Side-chain edits to an antibody Fv directed at a four-helix bundle protein

A helical surface that mixes aliphatic side chains with amides and charges of both signs poses a chemical problem: a binder must cover the nonpolar groups while leaving the polar ones with a partner or with access to water. The site considered here, on a four-helix bundle protein from the Bacteroidota/Chlorobiota group, was of this kind.

Target sequence: MSSYKDLDIYQISLSLFLKTHPFTLKLPKHELYELGNQLRRSSDSVNTNIVEGYGRRSYKNDFIKFLVYSEASCLETISHLEKIKVLYPYLSQESEDLLNNYNLLGGKIHSFKEYVRSKWRC

Starting Fv: VH: QVQLQQSGPRLVRPSQTLSLTCAISGDSVSSSRALWSWIRQSPSRGLEWLGRTHYYYSWMNEYAVSVKSRITVNPDTSRNQFTLQLNSVTPEDTALYYCARLRFFRDGDYFDYWGQGTLVTVSS VL: QSALTQPASVSGSPGQSITISCTGTSSDVWNLNDVTWYQQHPDKAPKVLLYYVDKRPSGVSSRFSGSKSGNTASLTISGLQAEDQADYHCSSYADITTIVFGGGTKLTVL

Backbone model:
Amino acid sequence: MSSYKDLDIYQISLSLFLKTHPFTLKLPKHELYELGNQLRRSSDSVNTNIVEGYGRRSYKNDFIKFLVYSEASCLETISHLEKIKVLYPYLSQESEDLLNNYNLLGGKIHSFKEYVRSKWRC
Amino acid sequence: QVQLQQSGPRLVRPSQTLSLTCAISGDSVSSSRALWSWIRQSPSRGLEWLGRTHYYYSWMNEYAVSVKSRITVNPDTSRNQFTLQLNSVTPEDTALYYCARLRFFRDGDYFDYWGQGTLVTVSS
Amino acid sequence: QSALTQPASVSGSPGQSITISCTGTSSDVWNLNDVTWYQQHPDKAPKVLLYYVDKRPSGVSSRFSGSKSGNTASLTISGLQAEDQADYHCSSYADITTIVFGGGTKLTVL
């Protein structure tokens, strides 16, 4: 592994952010700086916490800590999408699709975190 | 040591519901590191992923577009199993059906354990 | 009808190396970083050979190797043996959550 860009969880979280960001622009204008902003921030945090964890990978416990933060950001993102799904029916299908994607990503981050816990060599 | 044991009828009439069960031993259906999946195989279409159920703080399902309107995959935590229901079947649904575990491993995933397969025939 | 294209059949003699391809319809859709290869003997369920292009699960022979270039992934079997006669399937995510299999390749060992 030569870079954090080789991590599957990095590539997926980046791809999901690039889908989530324009999705938030479909919300009503008042949400641009409310739910839209919160969703953009949490979805970006999934990715950036992976990058920061990788940058600290010489310290196994630090790497794990940031992977925990990334998982938490996945759950926060899912929560925002659940609210949008209910509040804005015209977005309900796309919200559900993104929700499922972040749920899958959360499972992958969890699995990678357990790999780091058991097998990572500093 | 993980085993997936399939059960269910092998003959289903057109327009009825195909129902199959996959019992799990050696793992939990609620494991957050696994996706519990159904795959079918026919000579004309080869292997075809149908869908899955997965637990990660909540139950989520994903289904192939080709069957999304007719399929349900349900977990049963009390019996440690999961089921396939495929509604309104036609003879084109005749296939060998497998349940399989998709396991997250490092930076990838793959189907590491498969059921024994159930050949389901849809005919009058 | 697979969006991943494999040759219908390949053949080789014992001791040779053979390569099986798995090609996506467009490099804009398929990056194949998650491509997985399965071996399937008659009347048996598929068994994984490689995942994430070139990673080998424990217990899989080092004779099996993988690579990709553009929208084409390749499985290479070196030192071909009679027991390698089987069907070979590639798979990849069509999107983040949806899995697609290739049409399969029948390998005959002459």
């Amino acid at each position: 592994m030569s870079s954090y860009k080789d991590l599957d969880i990095y590539q997926i979280s980046l791809s999901l952010f690039l889908k989530t960001h324009p999705f938030t622009l479909k919300l009503p204008k008042h949400e641009l700086y409310e739910l839209g902003n919160q969703l953009r921030r949490s979805s970006d945090s999934v990715n950036t916490n992976i990058v920061e964890g990788y940058g600290r990978r010489s310290y196994k416990n630090d790497f794990i800590k940031f992977l925990v933060y990334s998982e938490a950001s996945c759950l926060e993102t899912i929560s925002h999408l659940e609210k949008i799904k209910v509040l804005y029916p015209y977005l309900s299908q796309e919200s559900e699709d993104l929700l499922n994607n972040y749920n899958l990503l959360g499972g992958k981050i969890h699995s990678f975190k357990e790999y780091v816990r058991s097998k990572w060599r500093c | 040591q993980v085993q997936l044991q399939q059960s269910g009828p092998r003959l289903v009439r057109p327009s009825q519901t195909l129902s199959l069960t996959c019992a799990i031993s050696g793992d939990s259906v609620s494991s957050s590191r696994a996706l519990w999946s159904w795959i079918r195989q026919s000579p004309s279409r080869g292997l075809e992923w149908l869908g899955r159920t997965h637990y990660y703080y909540s139950w989520m399902n994903e289904y192939a577009v080709s069957v999304k309107s007719r399929i349900t995959v349900n977990p049963d935590t009390s019996r440690n199993q999961f089921t396939l229901q495929l509604n309104s079947v036609t003879p084109e649904d005749t296939a060998l059906y497998y349940c399989a575990r998709l396991r997250f491993f490092r930076d990838g995933d793959y189907f590491d354990y498969w059921g024994q397969g159930t050949l389901v025939t849809v005919s009058s | 009808q697979s969006a991943l294209t494999q040759p219908a059949s390949v053949s080789g003699s014992p001791g040779q190396s053979i390569t099986i391809s798995c090609t996506g319809t467009s490099s804009d859709v398929w990056n194949l970083n998650d491509v997985t290869w399965y071996q399937q003997h008659p009347d048996k369920a598929p068994k994984v050979l490689l995942y994430y292009v070139d990673k080998r699960p424990s217990g899989v022979s080092s004779r099996f190797s993988g690579s990709k270039s553009g929208n084409t992934a390749s499985l290479t079997i070196s030192g071909l043996q009679a027991e390698d006669q089987a069907d070979y399937h590639c798979s990849s995510y069509a999107d983040i959550t949806t899995i697609v299999f290739g049409g399969g390749t029948k390998l005959t060992v002459l």

All structures were computed, and each effect on binding was a prediction drawn from the modelled interface, not a measurement. Each mutant was built on and compared with the best design so far, called the template. Numbering is sequential along each chain. Binder residues are marked heavy-chain or light-chain, and unmarked residues belong to the target.

1. Where light-chain T97→V was made, predicted affinity slipped. The CDR-L3 threonine had rested against N101 and L104, whereas the mutant could not be placed reliably. Valine has a similar shape but no hydroxyl, so polarity beside N101 may have mattered.

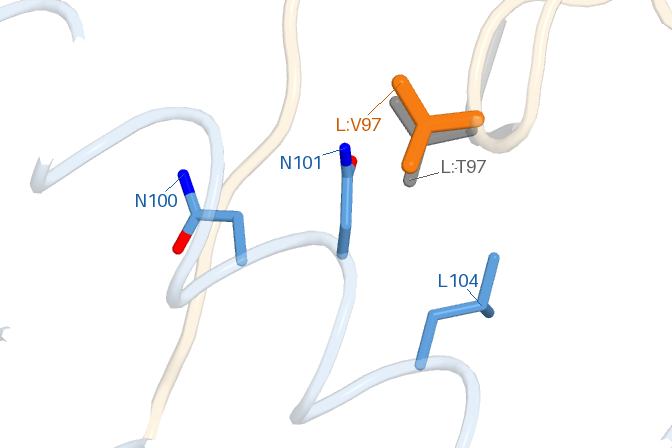
Light-chain T97→V beside N100, N101 and L104, with the old side chain gray, the new one orange and target residues blue. The close-ups each come from a single predicted structure, whose polar contacts are dashed; the text follows the consensus of the predictions, so the two can differ.

2. Per the model, heavy-chain H54→Q probably impaired recognition of the target. The CDR-H2 histidine had hydrogen-bonded to N103. Glutamine can also form such bonds, but no dependable complex emerged, suggesting that a flexible amide was a poor substitute for the ring.

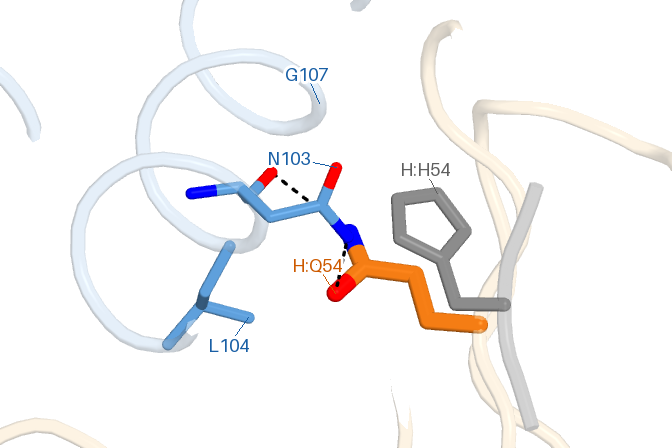
Heavy-chain H54→Q beside N103, L104 and G107.

3. The binder with heavy-chain S58→R/M60→S was a far stronger predicted hit than the template, and replaced it. In CDR-H2, a serine that had grazed N103 gave way to an arginine that formed a salt bridge with E96, lay against L99 and hydrogen-bonded to N100 and, through its backbone, to N103, although it approached the like-charged K85. The methionine had covered L99 and N103; the serine replacing it touched N100 and hydrogen-bonded to N103. These polar contacts apparently outweighed the loss of hydrogen bonds from heavy-chain H54 to N103 and from heavy-chain Y56 to N103 and G106. This comparison could not credit either edit alone.

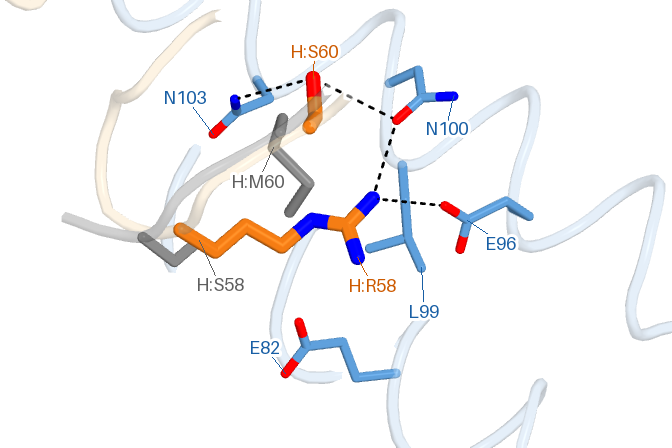
Heavy-chain S58→R/M60→S beside E82, E96, L99, N100 and N103.

4. The heavy-chain F104→S mutant was assessed against the template, and its predicted binding was judged worse. The CDR-H3 phenylalanine had spanned L104, G107, K108 and S111, with a backbone hydrogen bond to S111. Serine only skimmed K108 and S111, and new packing by heavy-chain H54 and light-chain W30 seemingly could not make up for the ring.

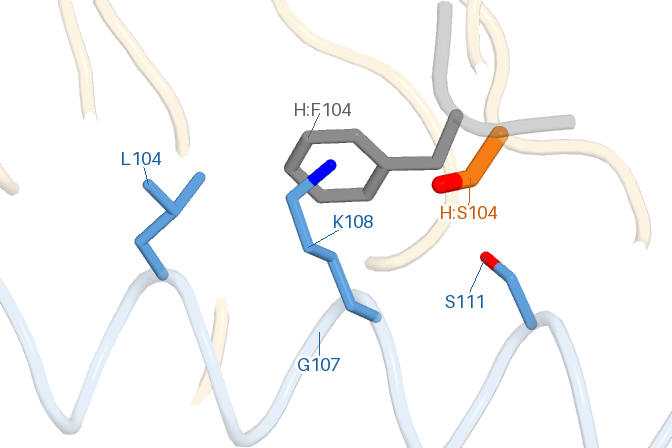
Heavy-chain F104→S beside L104, G107, K108 and S111.

5. Taken on its own, light-chain I96→Q appeared binding-neutral in the model and was not kept. This CDR-L3 position traded nonpolar contact with L16 for a hydrogen bond to S15, while some CDR-H2 contacts shifted or lapsed. Its mixed surroundings seemed to accept either chemistry.

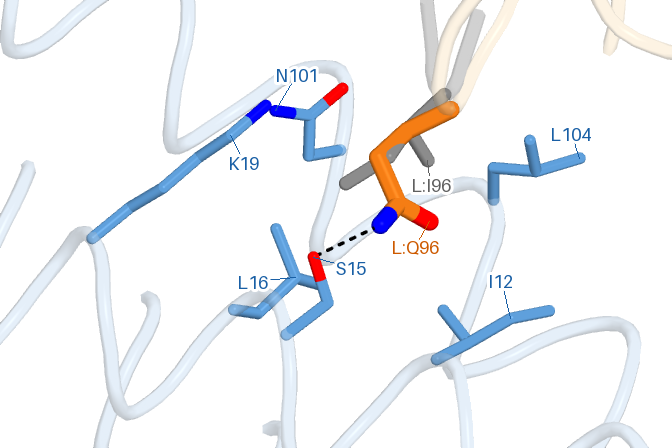
Light-chain I96→Q beside I12, S15, L16 and K19.

6. Checked in silico, heavy-chain Y56→I/Y57→R looked like a large downgrade. The first tyrosine had hydrogen-bonded to E71 and lain over N103, G106 and G107, and the second had touched L75. The mutant had no trustworthy binding geometry. Glycines leave room on a helix for a flat ring, so losing that fit was a plausible cause, though the edits were not separated.

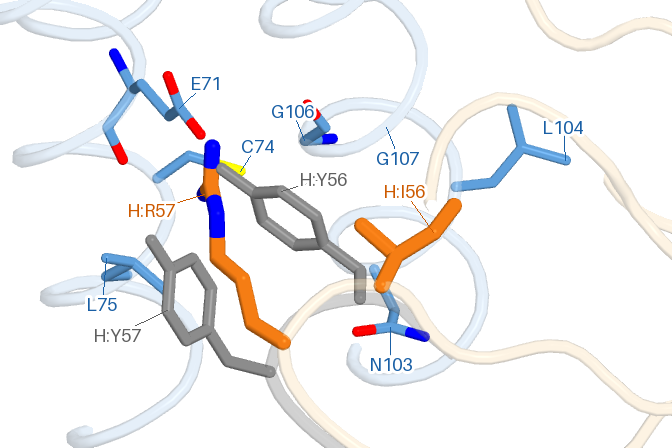
Heavy-chain Y56→I/Y57→R, laid onto the earlier design's pose, beside E71, L75, N103, G106 and G107.

7. With heavy-chain L35→A, predicted affinity climbed, and the mutant became the template. The CDR-H1 leucine had touched L104, whereas alanine made no lasting contact. Heavy-chain H54 now met L104 and light-chain Y52 met D8, although heavy-chain Y56 lost packing against E71 and heavy-chain R58 lost its bond to N100. Removing bulk may have let neighbouring residues settle better.

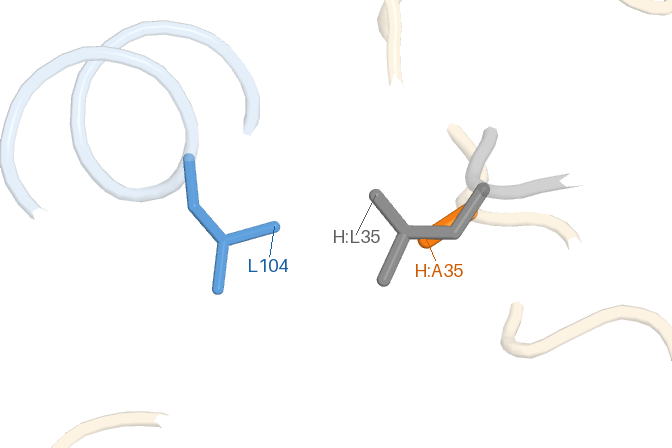
Heavy-chain L35→A beside L104.

8. According to the model, heavy-chain R33→S probably left recognition intact, and the template stood. The CDR-H1 arginine had lain along S111 and E114, while serine scarcely reached S111. Those contacts therefore seemed dispensable.

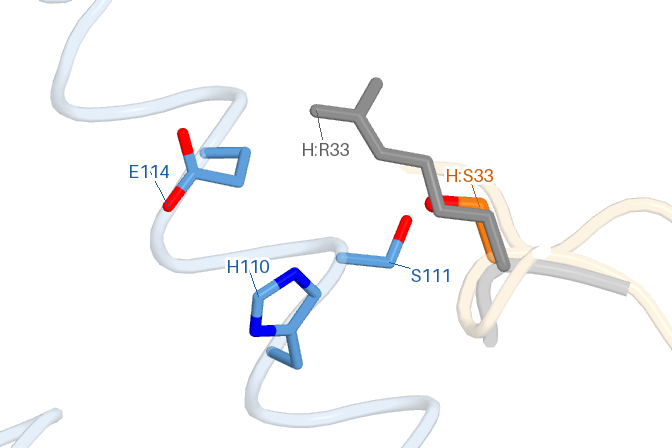
Heavy-chain R33→S beside H110, S111 and E114.

9. The binder with heavy-chain D109→L was predicted to be a comparable hit to the template and was not adopted. The CDR-H3 aspartate had formed a salt bridge with K108 but sat near the like-charged D8. Leucine leaned on K108, which also gained a bond from the heavy-chain D107 backbone. These contacts and relief of repulsion may have offset the lost ion pair.

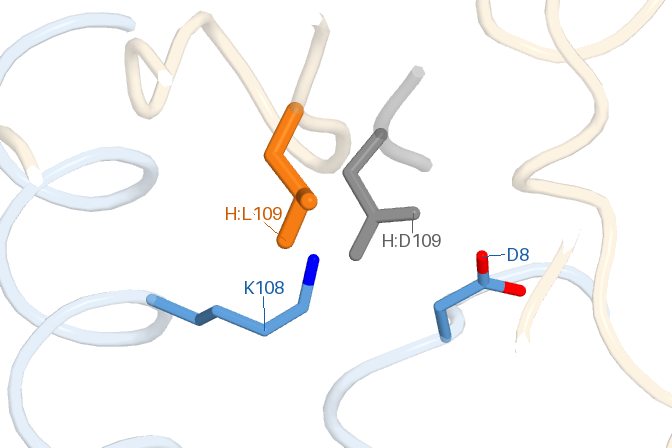
Heavy-chain D109→L beside D8 and K108.

10. Set against the template, the heavy-chain H54→T mutant was judged far worse in computed binding. Histidine had packed against L104; threonine instead made a backbone hydrogen bond to N103. Heavy-chain Y56 and R58 regained contacts with E71 and N100, respectively, so the loss pointed to the fit of the ring itself.

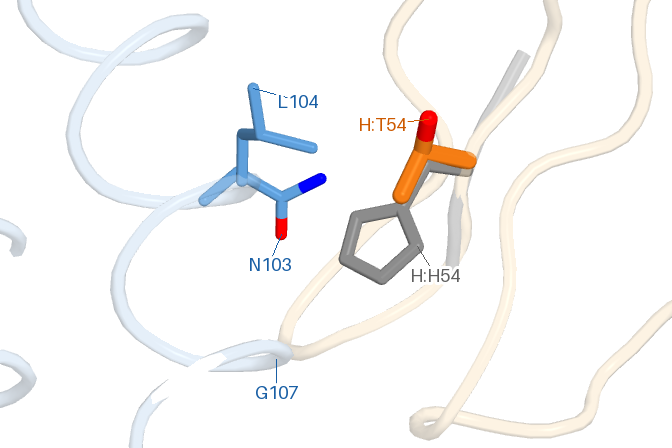
Heavy-chain H54→T beside N103, L104 and G107.

11. Taken together, heavy-chain H54→M/F104→Y appeared to disfavor modelled binding strongly. Methionine kept the histidine's contact with L104 and added N103, while tyrosine kept the phenylalanine's contacts and added packing against S111. The contacts did not explain the result, and neither edit could be singled out.

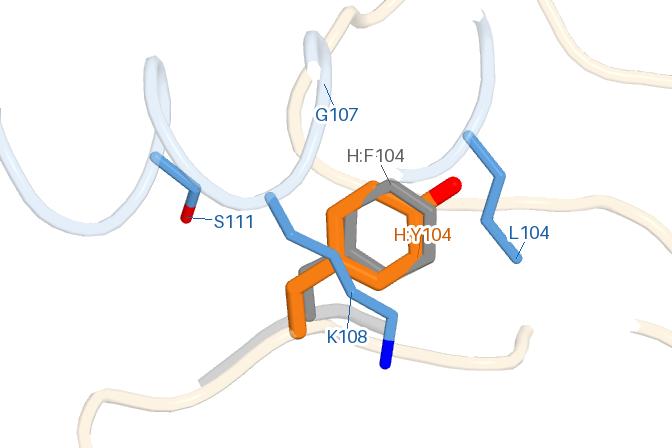
Heavy-chain F104→Y beside L104, G107, K108 and S111.

12. In silico, heavy-chain Y57→L looked like an even exchange and was not carried forward. Leucine touched L75 as tyrosine had, and the backbone hydrogen bond to N103 passed to heavy-chain Y56. The edited position apparently did not need an aromatic ring.

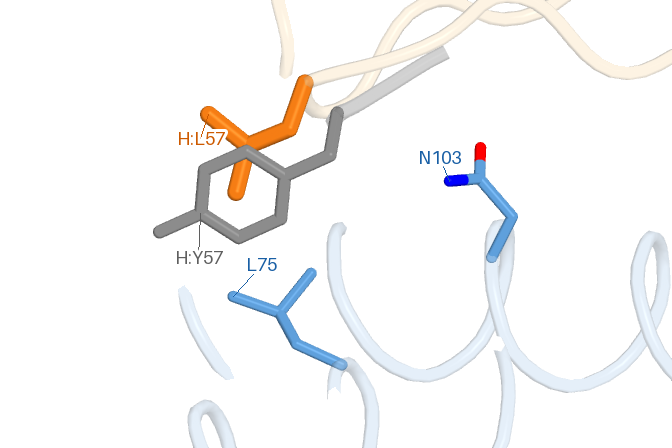
Heavy-chain Y57→L beside L75 and N103.

13. Where heavy-chain H54→M/R58→K was introduced, predicted affinity fell sharply. Methionine again touched N103 as well as L104. Lysine retained the arginine's contacts with E82 and L99, but lacked its salt bridge with E96 and backbone bond to N103. A single ammonium group may span two carboxylates less readily than guanidinium, although loss of the histidine could equally have been responsible.

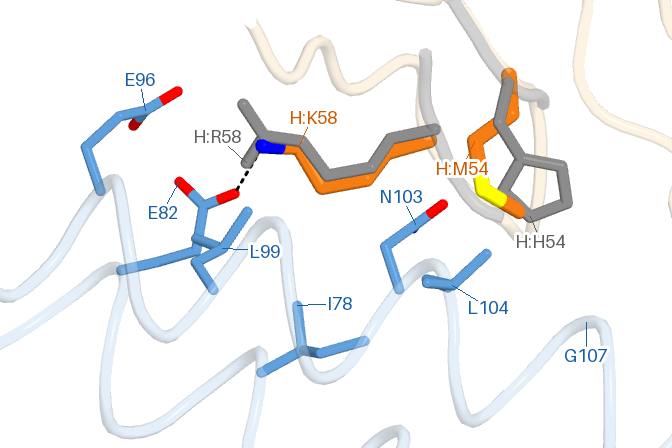
Heavy-chain H54→M/R58→K beside E82, E96, L99, N103 and L104.

14. Per the model, heavy-chain Y57→S probably enhanced recognition, and this mutant became the template. Serine gave up the tyrosine's contact with L75, kept the backbone bond to N103 and added a side-chain hydrogen bond to it. Heavy-chain R58 also regained its bond to N100 and settled against N103. Since leucine had been neutral here, the benefit plausibly came from a small hydroxyl side chain pairing with the amide.

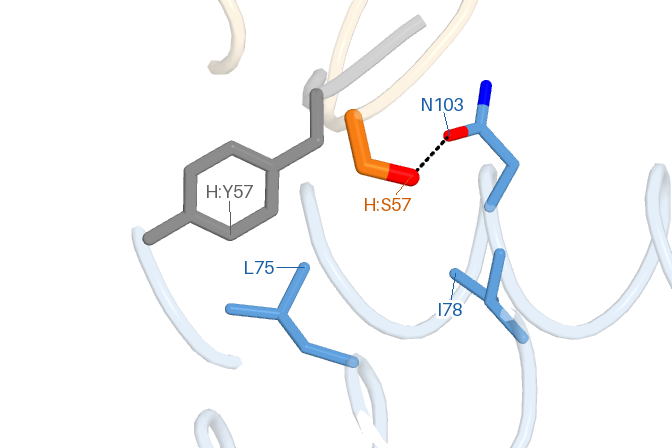
Heavy-chain Y57→S beside L75, I78 and N103.

15. The binder with heavy-chain Y56→N/R58→K was a far weaker predicted hit than the template. Tyrosine had linked E71 and L75 with N103, G106 and G107, and arginine had bridged E82 and E96. The mutant could not be positioned with confidence, perhaps because both anchors were disturbed at once.

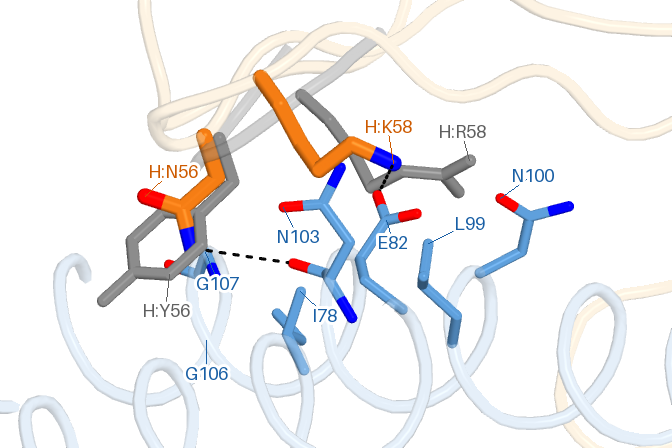
Heavy-chain Y56→N/R58→K beside E82, L99, N100, N103, G106 and G107.

16. The heavy-chain S60→M mutant was compared with the template, and its modelled binding was judged far worse. Restoring methionine removed the serine's hydrogen bond to N103 and added contact with L99, while heavy-chain R58 lost its packing against L99 and N103 and its bond to N100. The longer side chain probably competed with the arginine for space. This reversal isolated the serine's value, at least in this background.

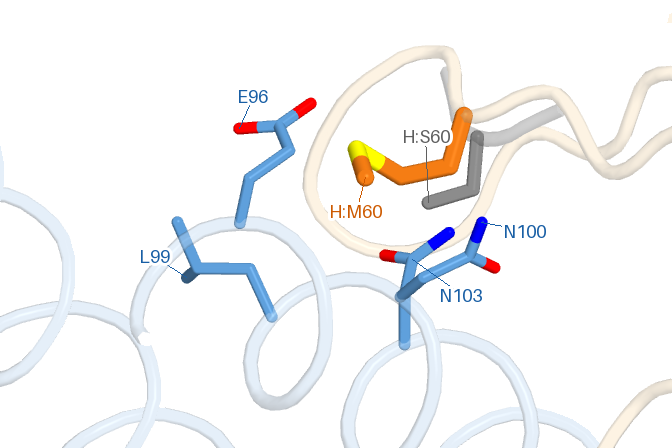
Heavy-chain S60→M beside E96, L99, N100 and N103.

17. Taken as a pair, heavy-chain S32→R/R33→H appeared neutral for predicted binding and was not kept. The new arginine rested on H110, which serine had only brushed, while histidine gave up most of the old arginine's contact with H110, S111 and E114. Gains and losses, here and elsewhere, seemed to cancel.

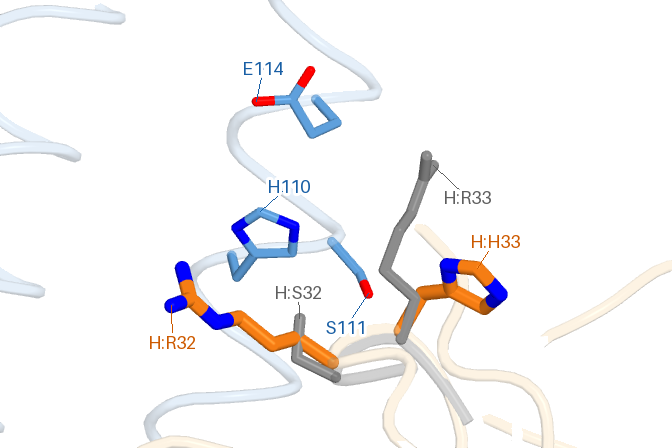
Heavy-chain S32→R/R33→H beside H110, S111 and E114.

The best design was mutant 14, carrying heavy-chain L35→A/Y57→S/S58→R/M60→S. Its predicted binding was far better than that of the starting Fv, and its interface was modelled with confidence.

Final Fv: VH: QVQLQQSGPRLVRPSQTLSLTCAISGDSVSSSRAAWSWIRQSPSRGLEWLGRTHYYSRWSNEYAVSVKSRITVNPDTSRNQFTLQLNSVTPEDTALYYCARLRFFRDGDYFDYWGQGTLVTVSS VL: QSALTQPASVSGSPGQSITISCTGTSSDVWNLNDVTWYQQHPDKAPKVLLYYVDKRPSGVSSRFSGSKSGNTASLTISGLQAEDQADYHCSSYADITTIVFGGGTKLTVL

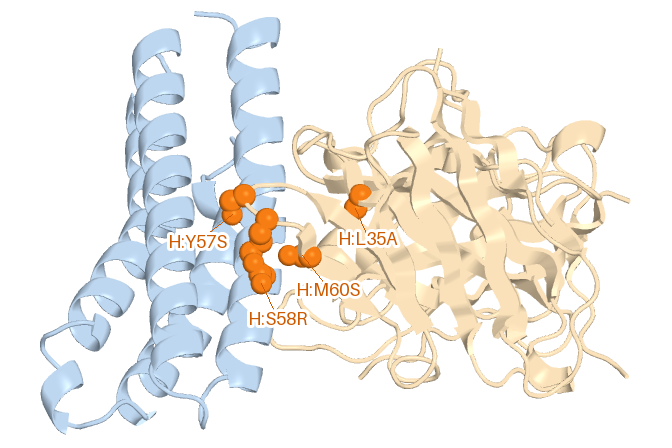
The whole final complex, with the target pale blue, the binder pale orange and side chains that differ from the start as orange spheres.

Overall, the predictions favored an interface centred on CDR-H2, with arginine at heavy-chain 58 reaching E82 and E96, and small serines at heavy-chain 57 and 60 hydrogen-bonding to N103. They favored keeping the rings of heavy-chain H54 and F104 against L104, a small residue at heavy-chain 35, and threonine at light-chain 97. Heavy-chain Y56, over the glycines and bonded to E71, also seemed worth preserving, although it was only changed alongside other edits. Heavy-chain 32, 33 and 109 and light-chain 96 tolerated the replacements tried. The predictions argued against replacing heavy-chain H54, shrinking heavy-chain F104, or crowding the arginine with a long side chain at heavy-chain 60.